# Designing a minibinder for a phage gp6-like head-tail connector protein

The target is a phage gp6-like head-tail connector protein from Yoonia, possibly a single domain of it.

Target sequence: MRATSEIGAAVTPEEFRRAIHLEEPADDLTIAGYLSAAQEVVETACRRPLLPRDVIIETRYLGGSCWWFPVAPVQSLTTVAAQADDGSWTHLGTEGVVLLSAFDEPKLWIAEGYLADLRDGTALRVTASVGYLAGALRKGMCQAIIMLTKEWYDAGIALEQTDALKVSFGVERLIKQNRYKRPAEWGHG

Starting design, a 66-residue minibinder: DEDDEDEDYDEEYEISVIVQVNGKIYIIYFTVTIKKSEANRSVFRKVFDRIDKIVKLFVSLLQKNQ

Modelled complex:
Amino acid sequence: MRATSEIGAAVTPEEFRRAIHLEEPADDLTIAGYLSAAQEVVETACRRPLLPRDVIIETRYLGGSCWWFPVAPVQSLTTVAAQADDGSWTHLGTEGVVLLSAFDEPKLWIAEGYLADLRDGTALRVTASVGYLAGALRKGMCQAIIMLTKEWYDAGIALEQTDALKVSFGVERLIKQNRYKRPAEWGHG
Amino acid sequence: DEDDEDEDYDEEYEISVIVQVNGKIYIIYFTVTIKKSEANRSVFRKVFDRIDKIVKLFVSLLQKNQ
């Protein structure tokens, strides 16, 4: 999955400073870098885009009529395309592909008549709008971002090394509590 | 009409489902009543499965009328 639009910051340097009782803004550039990296870590581990973005998701048909999104929440579906034998991309008719966004388990339901052209292993490209809408912050994930940023800030960790670091027990607990649990990749619905 | 304080009374849950078909977005609301003593993950899964079937029927009917 890759984003095709700009992603906002879930936590600002000012909010971070307030949370850890830091008065001076002198380190805000460094803090912003840590916050950005921590947001990517937490969003990826939770499989939850915290703020709105457009995405392209590539997958393959593996049977069944339902495909669950690899992330939640999903706000809207834009297109579903299938790769034809000649390598070209053909859009599925919008009447045959239904977004069902319920129970924190967003999925596509493909109508039976539209499944006839999908063989096992057919490449699919899904474009959608995902993430929580403005003002609908997921506080547990924001807390995880703040805690992780504080750990790196206090330790003076170089920004390029943050991807290799093991998260603390407290951060890992928050990630687990907020993780999207994908029911299946493909299934019958 | 007996109220056994928090241990065995009905709770109402509002469940919303967002459905997008043919570029149109529909929001469907369900109210489900479950006894507090019987509320667990298995019961909610059964409720979700029933709602999923109803929503798919709604989609099918919507498409027949187009």

Every structure here is a computer model, and every effect on binding is predicted from those models rather than measured.

The binder meets the target with its first strand and its helix. The strand runs alongside a target strand, with backbone hydrogen bonds from Ile18 to the target's Ser101 and from Gln20 to its Leu99. Just beyond, the binder's Asn22 bonds to the target's Thr94. The helix lays Phe48 and Ile51 against the target's Phe103, and Lys56 and Val59 against its Trp109. It also forms salt bridges, from Arg45 to the target's Glu105 and from Asp52 to its Lys107.

Each step mutates the binder and compares the result with the working design, the best version up to that point.

## Gln20→Leu

Gln20→Leu, in the binder's strand, brings a large predicted loss. Glutamine lies against the target's Ser76, Leu77 and Leu99 and hydrogen-bonds to the Leu77 backbone. Leucine has no polar group to make that bond, which may explain the loss, although the variant cannot be placed on the target reliably enough to inspect its contacts. Gln20 stays.

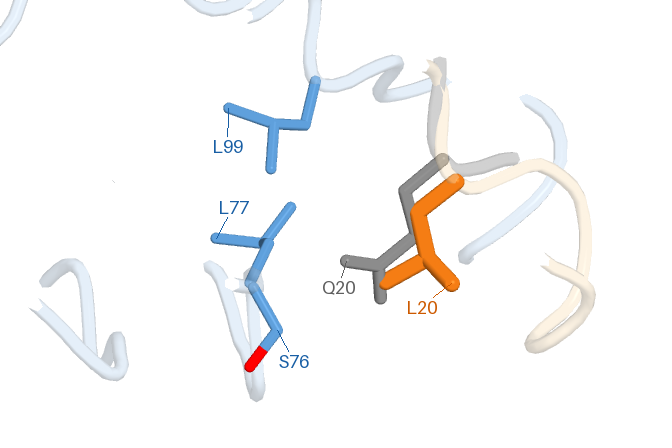
Gln20→Leu overlaid on the earlier design's pose near the target's Ser76, Leu77 and Leu99, with the old side chain in gray, the new one in orange and target residues in blue. In every panel, a dashed line is a polar contact in that particular model; a bond that most other predictions lack is treated as absent in the text.

## Ile15→Pro and Gln63→Lys

With Ile15→Pro in the strand and Gln63→Lys in the helix, predicted affinity is lower. Proline still touches the target's Phe103, and lysine bonds to the Glu95 backbone as glutamine does. The contacts leave the loss unexplained, and neither mutation is kept.

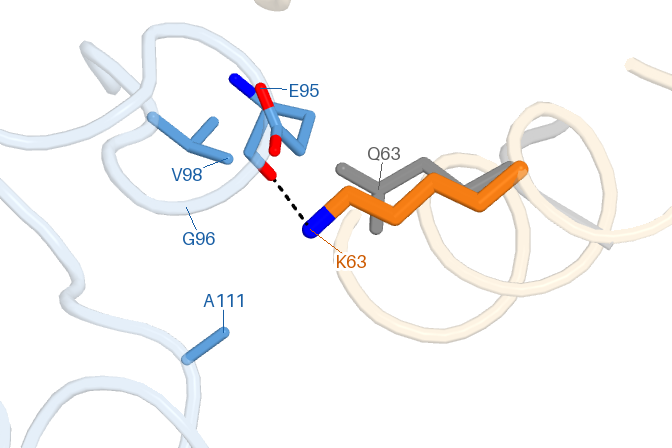
Gln63→Lys beside the target's Glu95, Gly96, Val98 and Ala111.

## Lys56→His and Val59→Ala

The helix mutations Lys56→His and Val59→Ala leave predicted affinity about the same. Histidine keeps contact with the target's Leu100 and Trp109 and hydrogen-bonds to Lys107, where lysine presents a like charge, but it gives up a bond to the Gly189 backbone. Alanine, though smaller, still reaches the target's Val98 and Trp109. The effects may be small or may cancel, and the working design is unchanged.

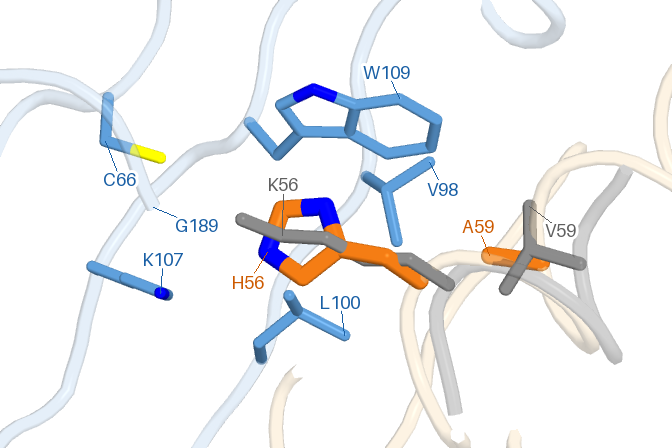
Lys56→His and Val59→Ala among the target's Val98, Leu100, Lys107, Trp109 and Gly189.

## Arg45→Glu

Arg45→Glu makes a poorer predicted binder. This helix arginine forms a salt bridge with Glu105 in a target loop, whereas glutamate finds no lasting partner. Leaving that acidic residue without a positive charge to pair with is the likely cost, and the mutation is dropped.

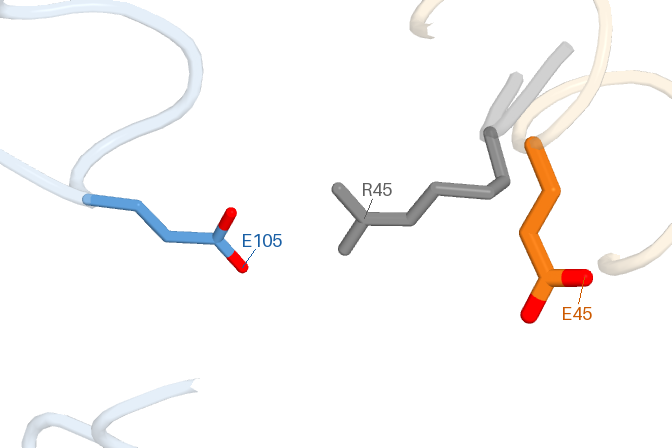
Arg45→Glu and the target's Glu105.

## Lys56→Ile

Predicted affinity falls with Lys56→Ile. Isoleucine removes the like charge near the target's Lys107 and still touches Trp109, but loses Leu100 and the bond to Gly189. Elsewhere on the helix, Ile51 leaves the target's Phe103 and Val59 leaves Trp109. A side chain branched close to the backbone may seat the helix less well, so lysine remains.

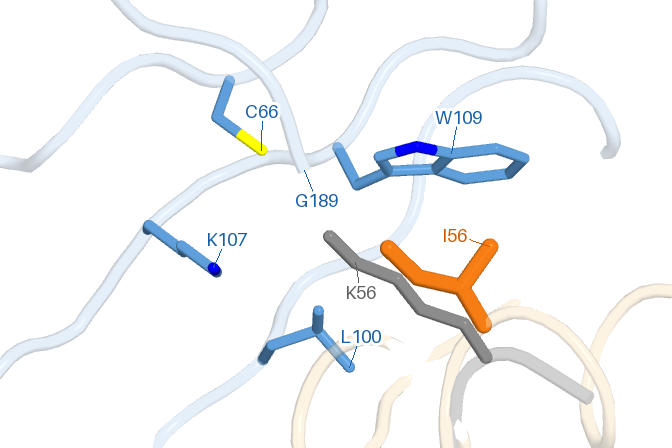
Lys56→Ile with the target's Cys66, Leu100, Lys107, Trp109 and Gly189.

## Ile18→Val and Arg45→Tyr

Combining Ile18→Val with Arg45→Tyr gives a predicted loss. Valine preserves the strand's backbone bond to the target's Ser101, while tyrosine gives up the Glu105 salt bridge and makes no stable contact in its place. The missing bridge echoes Arg45→Glu and is a plausible cause, though this pair cannot isolate it. Both mutations are set aside.

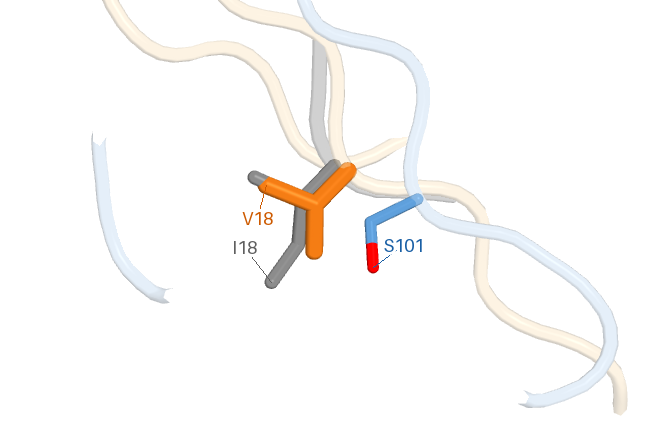
Ile18→Val next to the target's Ser101.

## Gln20→Val

Gln20→Val yields a much poorer predicted binder, with no dependable placement on the target. Valine suits a strand, but it is short and cannot replace glutamine's side-chain bond to the target's Leu77 backbone. A second nonpolar substitution with this result suggests that the position needs polar reach. Glutamine is retained.

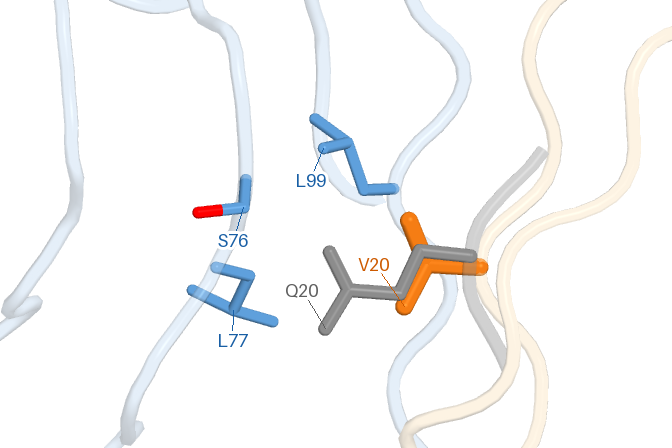
Gln20→Val overlaid on the earlier design's pose, with the target's Ser76, Leu77 and Leu99.

## Ile18→Val and Phe48→Lys

Combining Ile18→Val with Phe48→Lys gives a predicted gain. Valine again holds the backbone bond to the target's Ser101. Lysine keeps phenylalanine's contact with the target's Phe103 and takes over the salt bridge to Glu105 from the binder's Arg45. A long carbon chain with a charged tip plausibly suits a loop that offers both an aromatic ring and an acid. Neither mutation is tested alone, so the credit belongs to the pair, and both enter the working design.

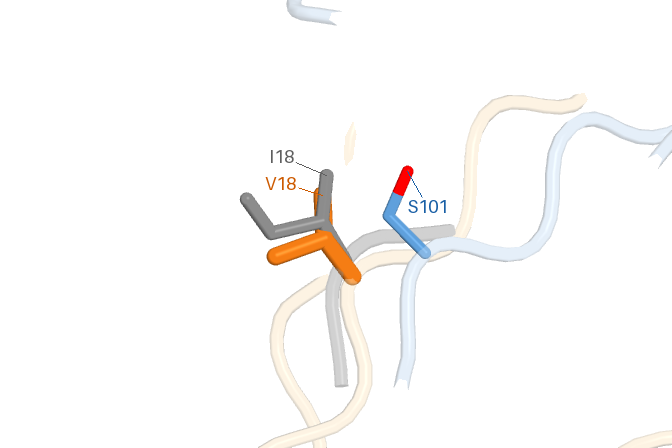
Ile18→Val at the target's Ser101.

## Ser16→Leu

Ser16→Leu is about neutral for predicted affinity. Both side chains only graze the target's Ser101 and Ala102, so the extra bulk appears to find nothing to fill. The binder's Val19 loses contact with the target's Leu100, and Lys56 is no longer close to the target's Lys107, with no evident net effect. Serine stays.

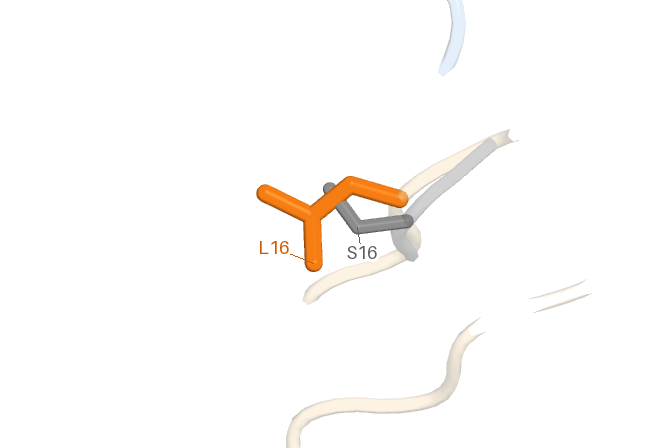
Ser16→Leu, with no target residue near enough to be drawn.

## Val17→Ser and Gln20→Ile

Predicted affinity is far lower with Val17→Ser and Gln20→Ile, and the model cannot settle on a bound arrangement. Serine replaces a nonpolar side chain that rests on the target's Ala102, and isoleucine cannot offer glutamine's bond to Leu77. The earlier results at position 20 suggest that losing glutamine could be enough, though serine may contribute. Neither is adopted.

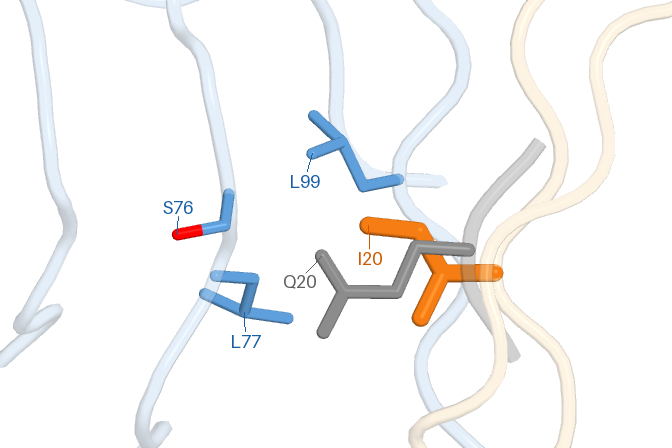
Gln20→Ile overlaid on the earlier design's pose beside the target's Ser76, Leu77 and Leu99.

## Val21→Trp and Lys56→Glu

The variant carrying Val21→Trp and Lys56→Glu is a poorer predicted binder. Tryptophan keeps valine's contacts with the target's Glu95 and Val98 and adds a bond to the Glu95 backbone. Glutamate stays against Trp109 and removes the like charge near Lys107, without forming a salt bridge. The binder's Val55 gains contact with Leu100, but its Asn22 loses the backbone bond to Thr94. The bulky ring may displace the end of the strand, though either mutation could be responsible, and both are discarded.

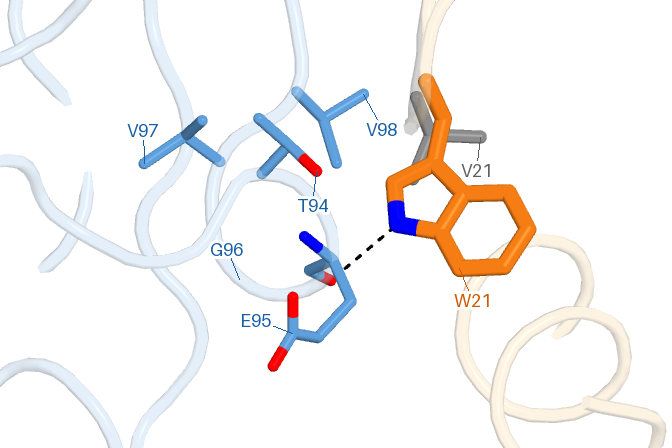
Val21→Trp beside the target's stretch from Thr94 to Val98.

## Ser60→Leu

Ser60→Leu makes a better predicted binder. Serine at this helix position hardly reaches the target's Trp109, while leucine settles against it, joining the binder's Lys56 and Val59. Covering more of the aromatic side chain probably accounts for the gain, and leucine is also well suited to a helix. Leu60 joins the working design.

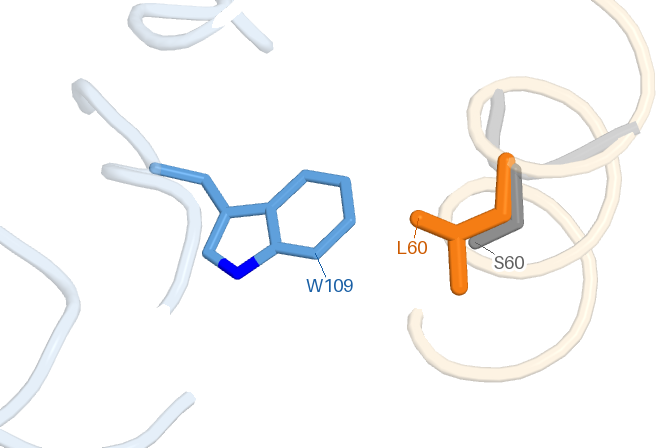
Ser60→Leu and the target's Trp109.

## Asp52→Glu

Lengthening a helix side chain with Asp52→Glu lowers predicted affinity. Glutamate keeps the salt bridge to the target's Lys107 and adds contact with Phe103, but also comes close to the negative Glu105. The binder's Lys56 regains its bond to Gly189, while Val19 and Val21 lose contact with the target's Leu100 and Glu95, respectively. Aspartate seems long enough to reach the lysine while staying clear of the acid, and it is kept.

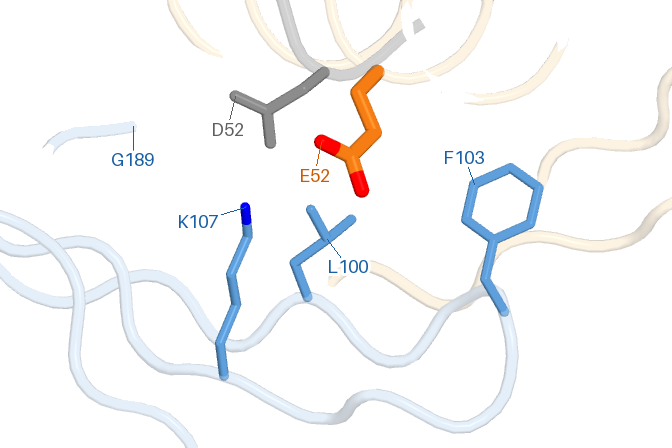
Asp52→Glu among the target's Leu100, Phe103, Lys107 and Gly189.

## Val18→Thr and Asn22→Lys

Val18→Thr together with Asn22→Lys is a predicted loss. Threonine maintains the backbone bond to the target's Ser101. In the loop after the strand, lysine keeps the backbone bond to Thr94 and still touches Glu95, but lacks asparagine's side-chain bonds to Thr94 and the Glu95 backbone. The binder's Val21 also slips off Glu95. A short amide may fit this spot better than a long positive side chain, and the pair is not carried forward.

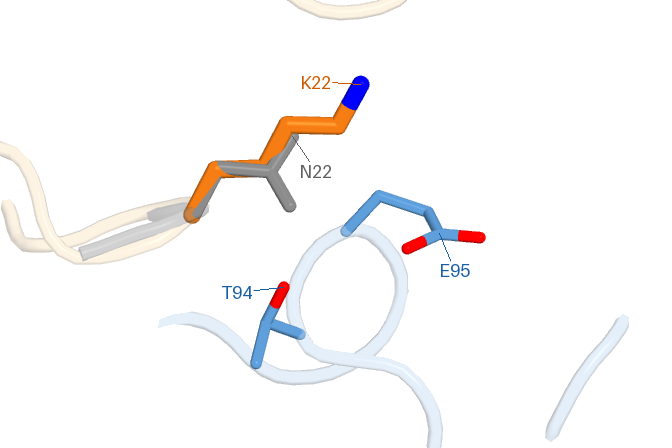
Asn22→Lys at the target's Thr94 and Glu95.

## Ile15→Leu

With Ile15→Leu, predicted affinity drops. Isoleucine lies against the target's Phe103, whereas leucine only brushes it. The two are the same size, so shape is the likely issue: isoleucine, like the proline tried earlier, holds its bulk near the backbone, within reach of the ring. Ile15 stays.

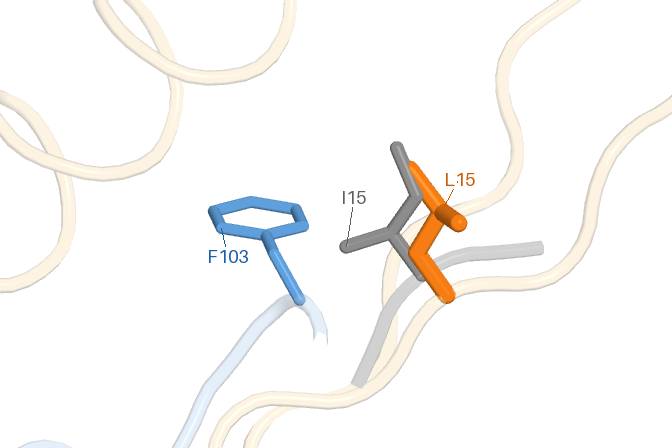
Ile15→Leu beside the target's Phe103.

## Val17→Thr

Val17→Thr gives a poorer predicted binder. Threonine keeps valine's contact with the target's Ala102 and adds a hydrogen bond to its backbone. The new bond may not repay the cost of pulling a hydroxyl out of water, although the contacts alone do not show why. Valine remains.

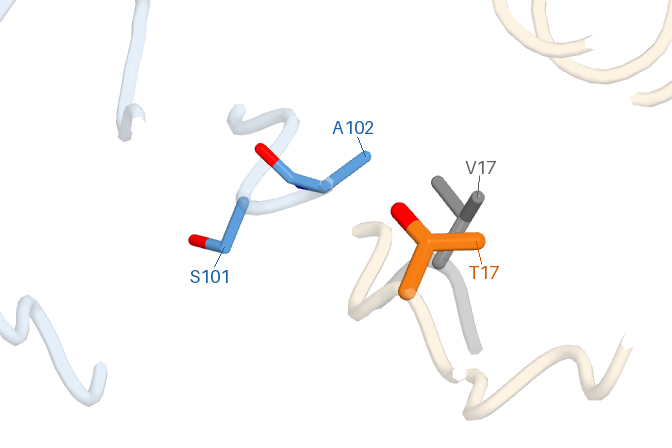
Val17→Thr with the target's Ser101 and Ala102.

## Ile15→Pro and Gln63→Leu

Predicted affinity is essentially unchanged by Ile15→Pro with Gln63→Leu. Proline again touches the target's Phe103, and leucine trades glutamine's bond to the Glu95 backbone for close contact with that residue. This hints that lysine was the problem in the earlier proline pair, but the working design has changed since, and leucine could be offsetting a cost of proline. Neither mutation is kept.

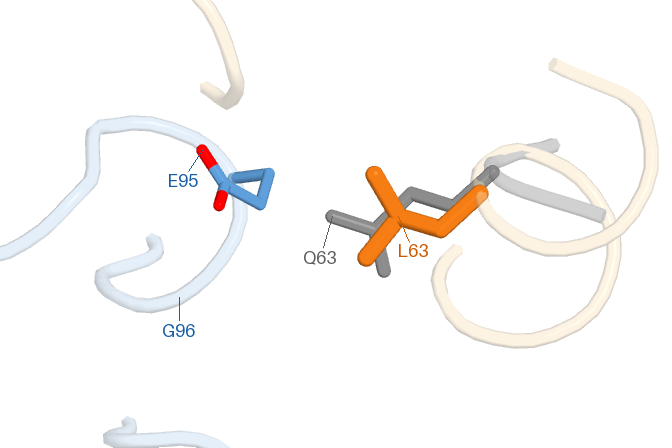
Gln63→Leu near the target's Glu95 and Gly96.

## Val18→Thr

On its own, Val18→Thr brings no clear predicted gain or loss. The bond to the target's Ser101 uses the backbone, which either residue can supply. Because the working design is the same as when this mutation accompanied Asn22→Lys, the lysine is the likely source of that loss. Val18 stays.

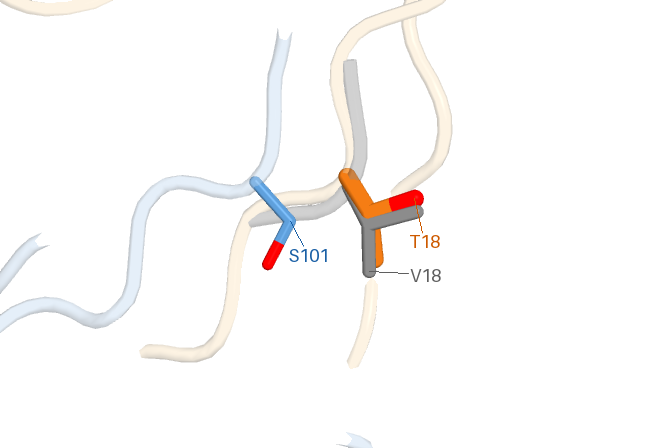
Val18→Thr next to the target's Ser101.

## The resulting design

The best design carries Ile18→Val, Phe48→Lys and Ser60→Leu. It is a far better predicted binder than the starting design, and its interface is modelled with confidence.

Final sequence: DEDDEDEDYDEEYEISVVVQVNGKIYIIYFTVTIKKSEANRSVFRKVKDRIDKIVKLFVLLLQKNQ

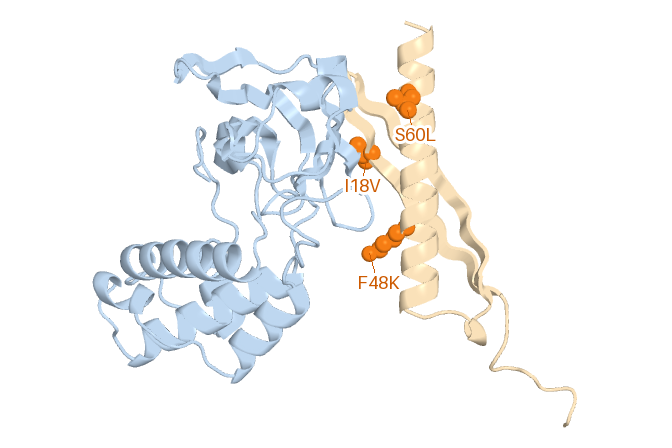
The whole final complex, with the target in pale blue, the binder in pale orange and the side chains that differ from the start as orange spheres.

## What this target wants from a binder

The predictions favor a binder strand paired with the target's Leu99 and Ser101, with polar side chains where the target offers hydrogen bonds. Gln20, which reaches the target's Leu77 backbone, is the most sensitive position tested, and Asn22 appears to serve a similar role at Thr94 and Glu95. Elsewhere on the strand, they favor compact nonpolar residues: Ile15 against the target's Phe103 and Val17 against Ala102, with Val19 and Val21 resting on Leu100 and Val98. Position 18 works through its backbone and accepts valine or threonine.

On the helix, the predictions favor covering the target's aromatic residues and matching its charges. Leu60 joins Val59 and the chain of Lys56 around Trp109, while Ile51 and Lys48 meet Phe103. The target's Glu105 appears to want a positive partner, supplied first by Arg45 and then by Lys48, and its Lys107 is best served by the short acid Asp52.

Above all, the predictions argue against nonpolar replacements for Gln20. They also disfavor leaving the target's Glu105 unpaired, and placing leucine at binder position 15, threonine at 17, glutamate at 52, isoleucine at 56 or, probably, lysine at 22. An added hydrogen bond or a relieved like charge does not by itself ensure a predicted gain, so each mutation is best judged along with what happens to the contacts around it.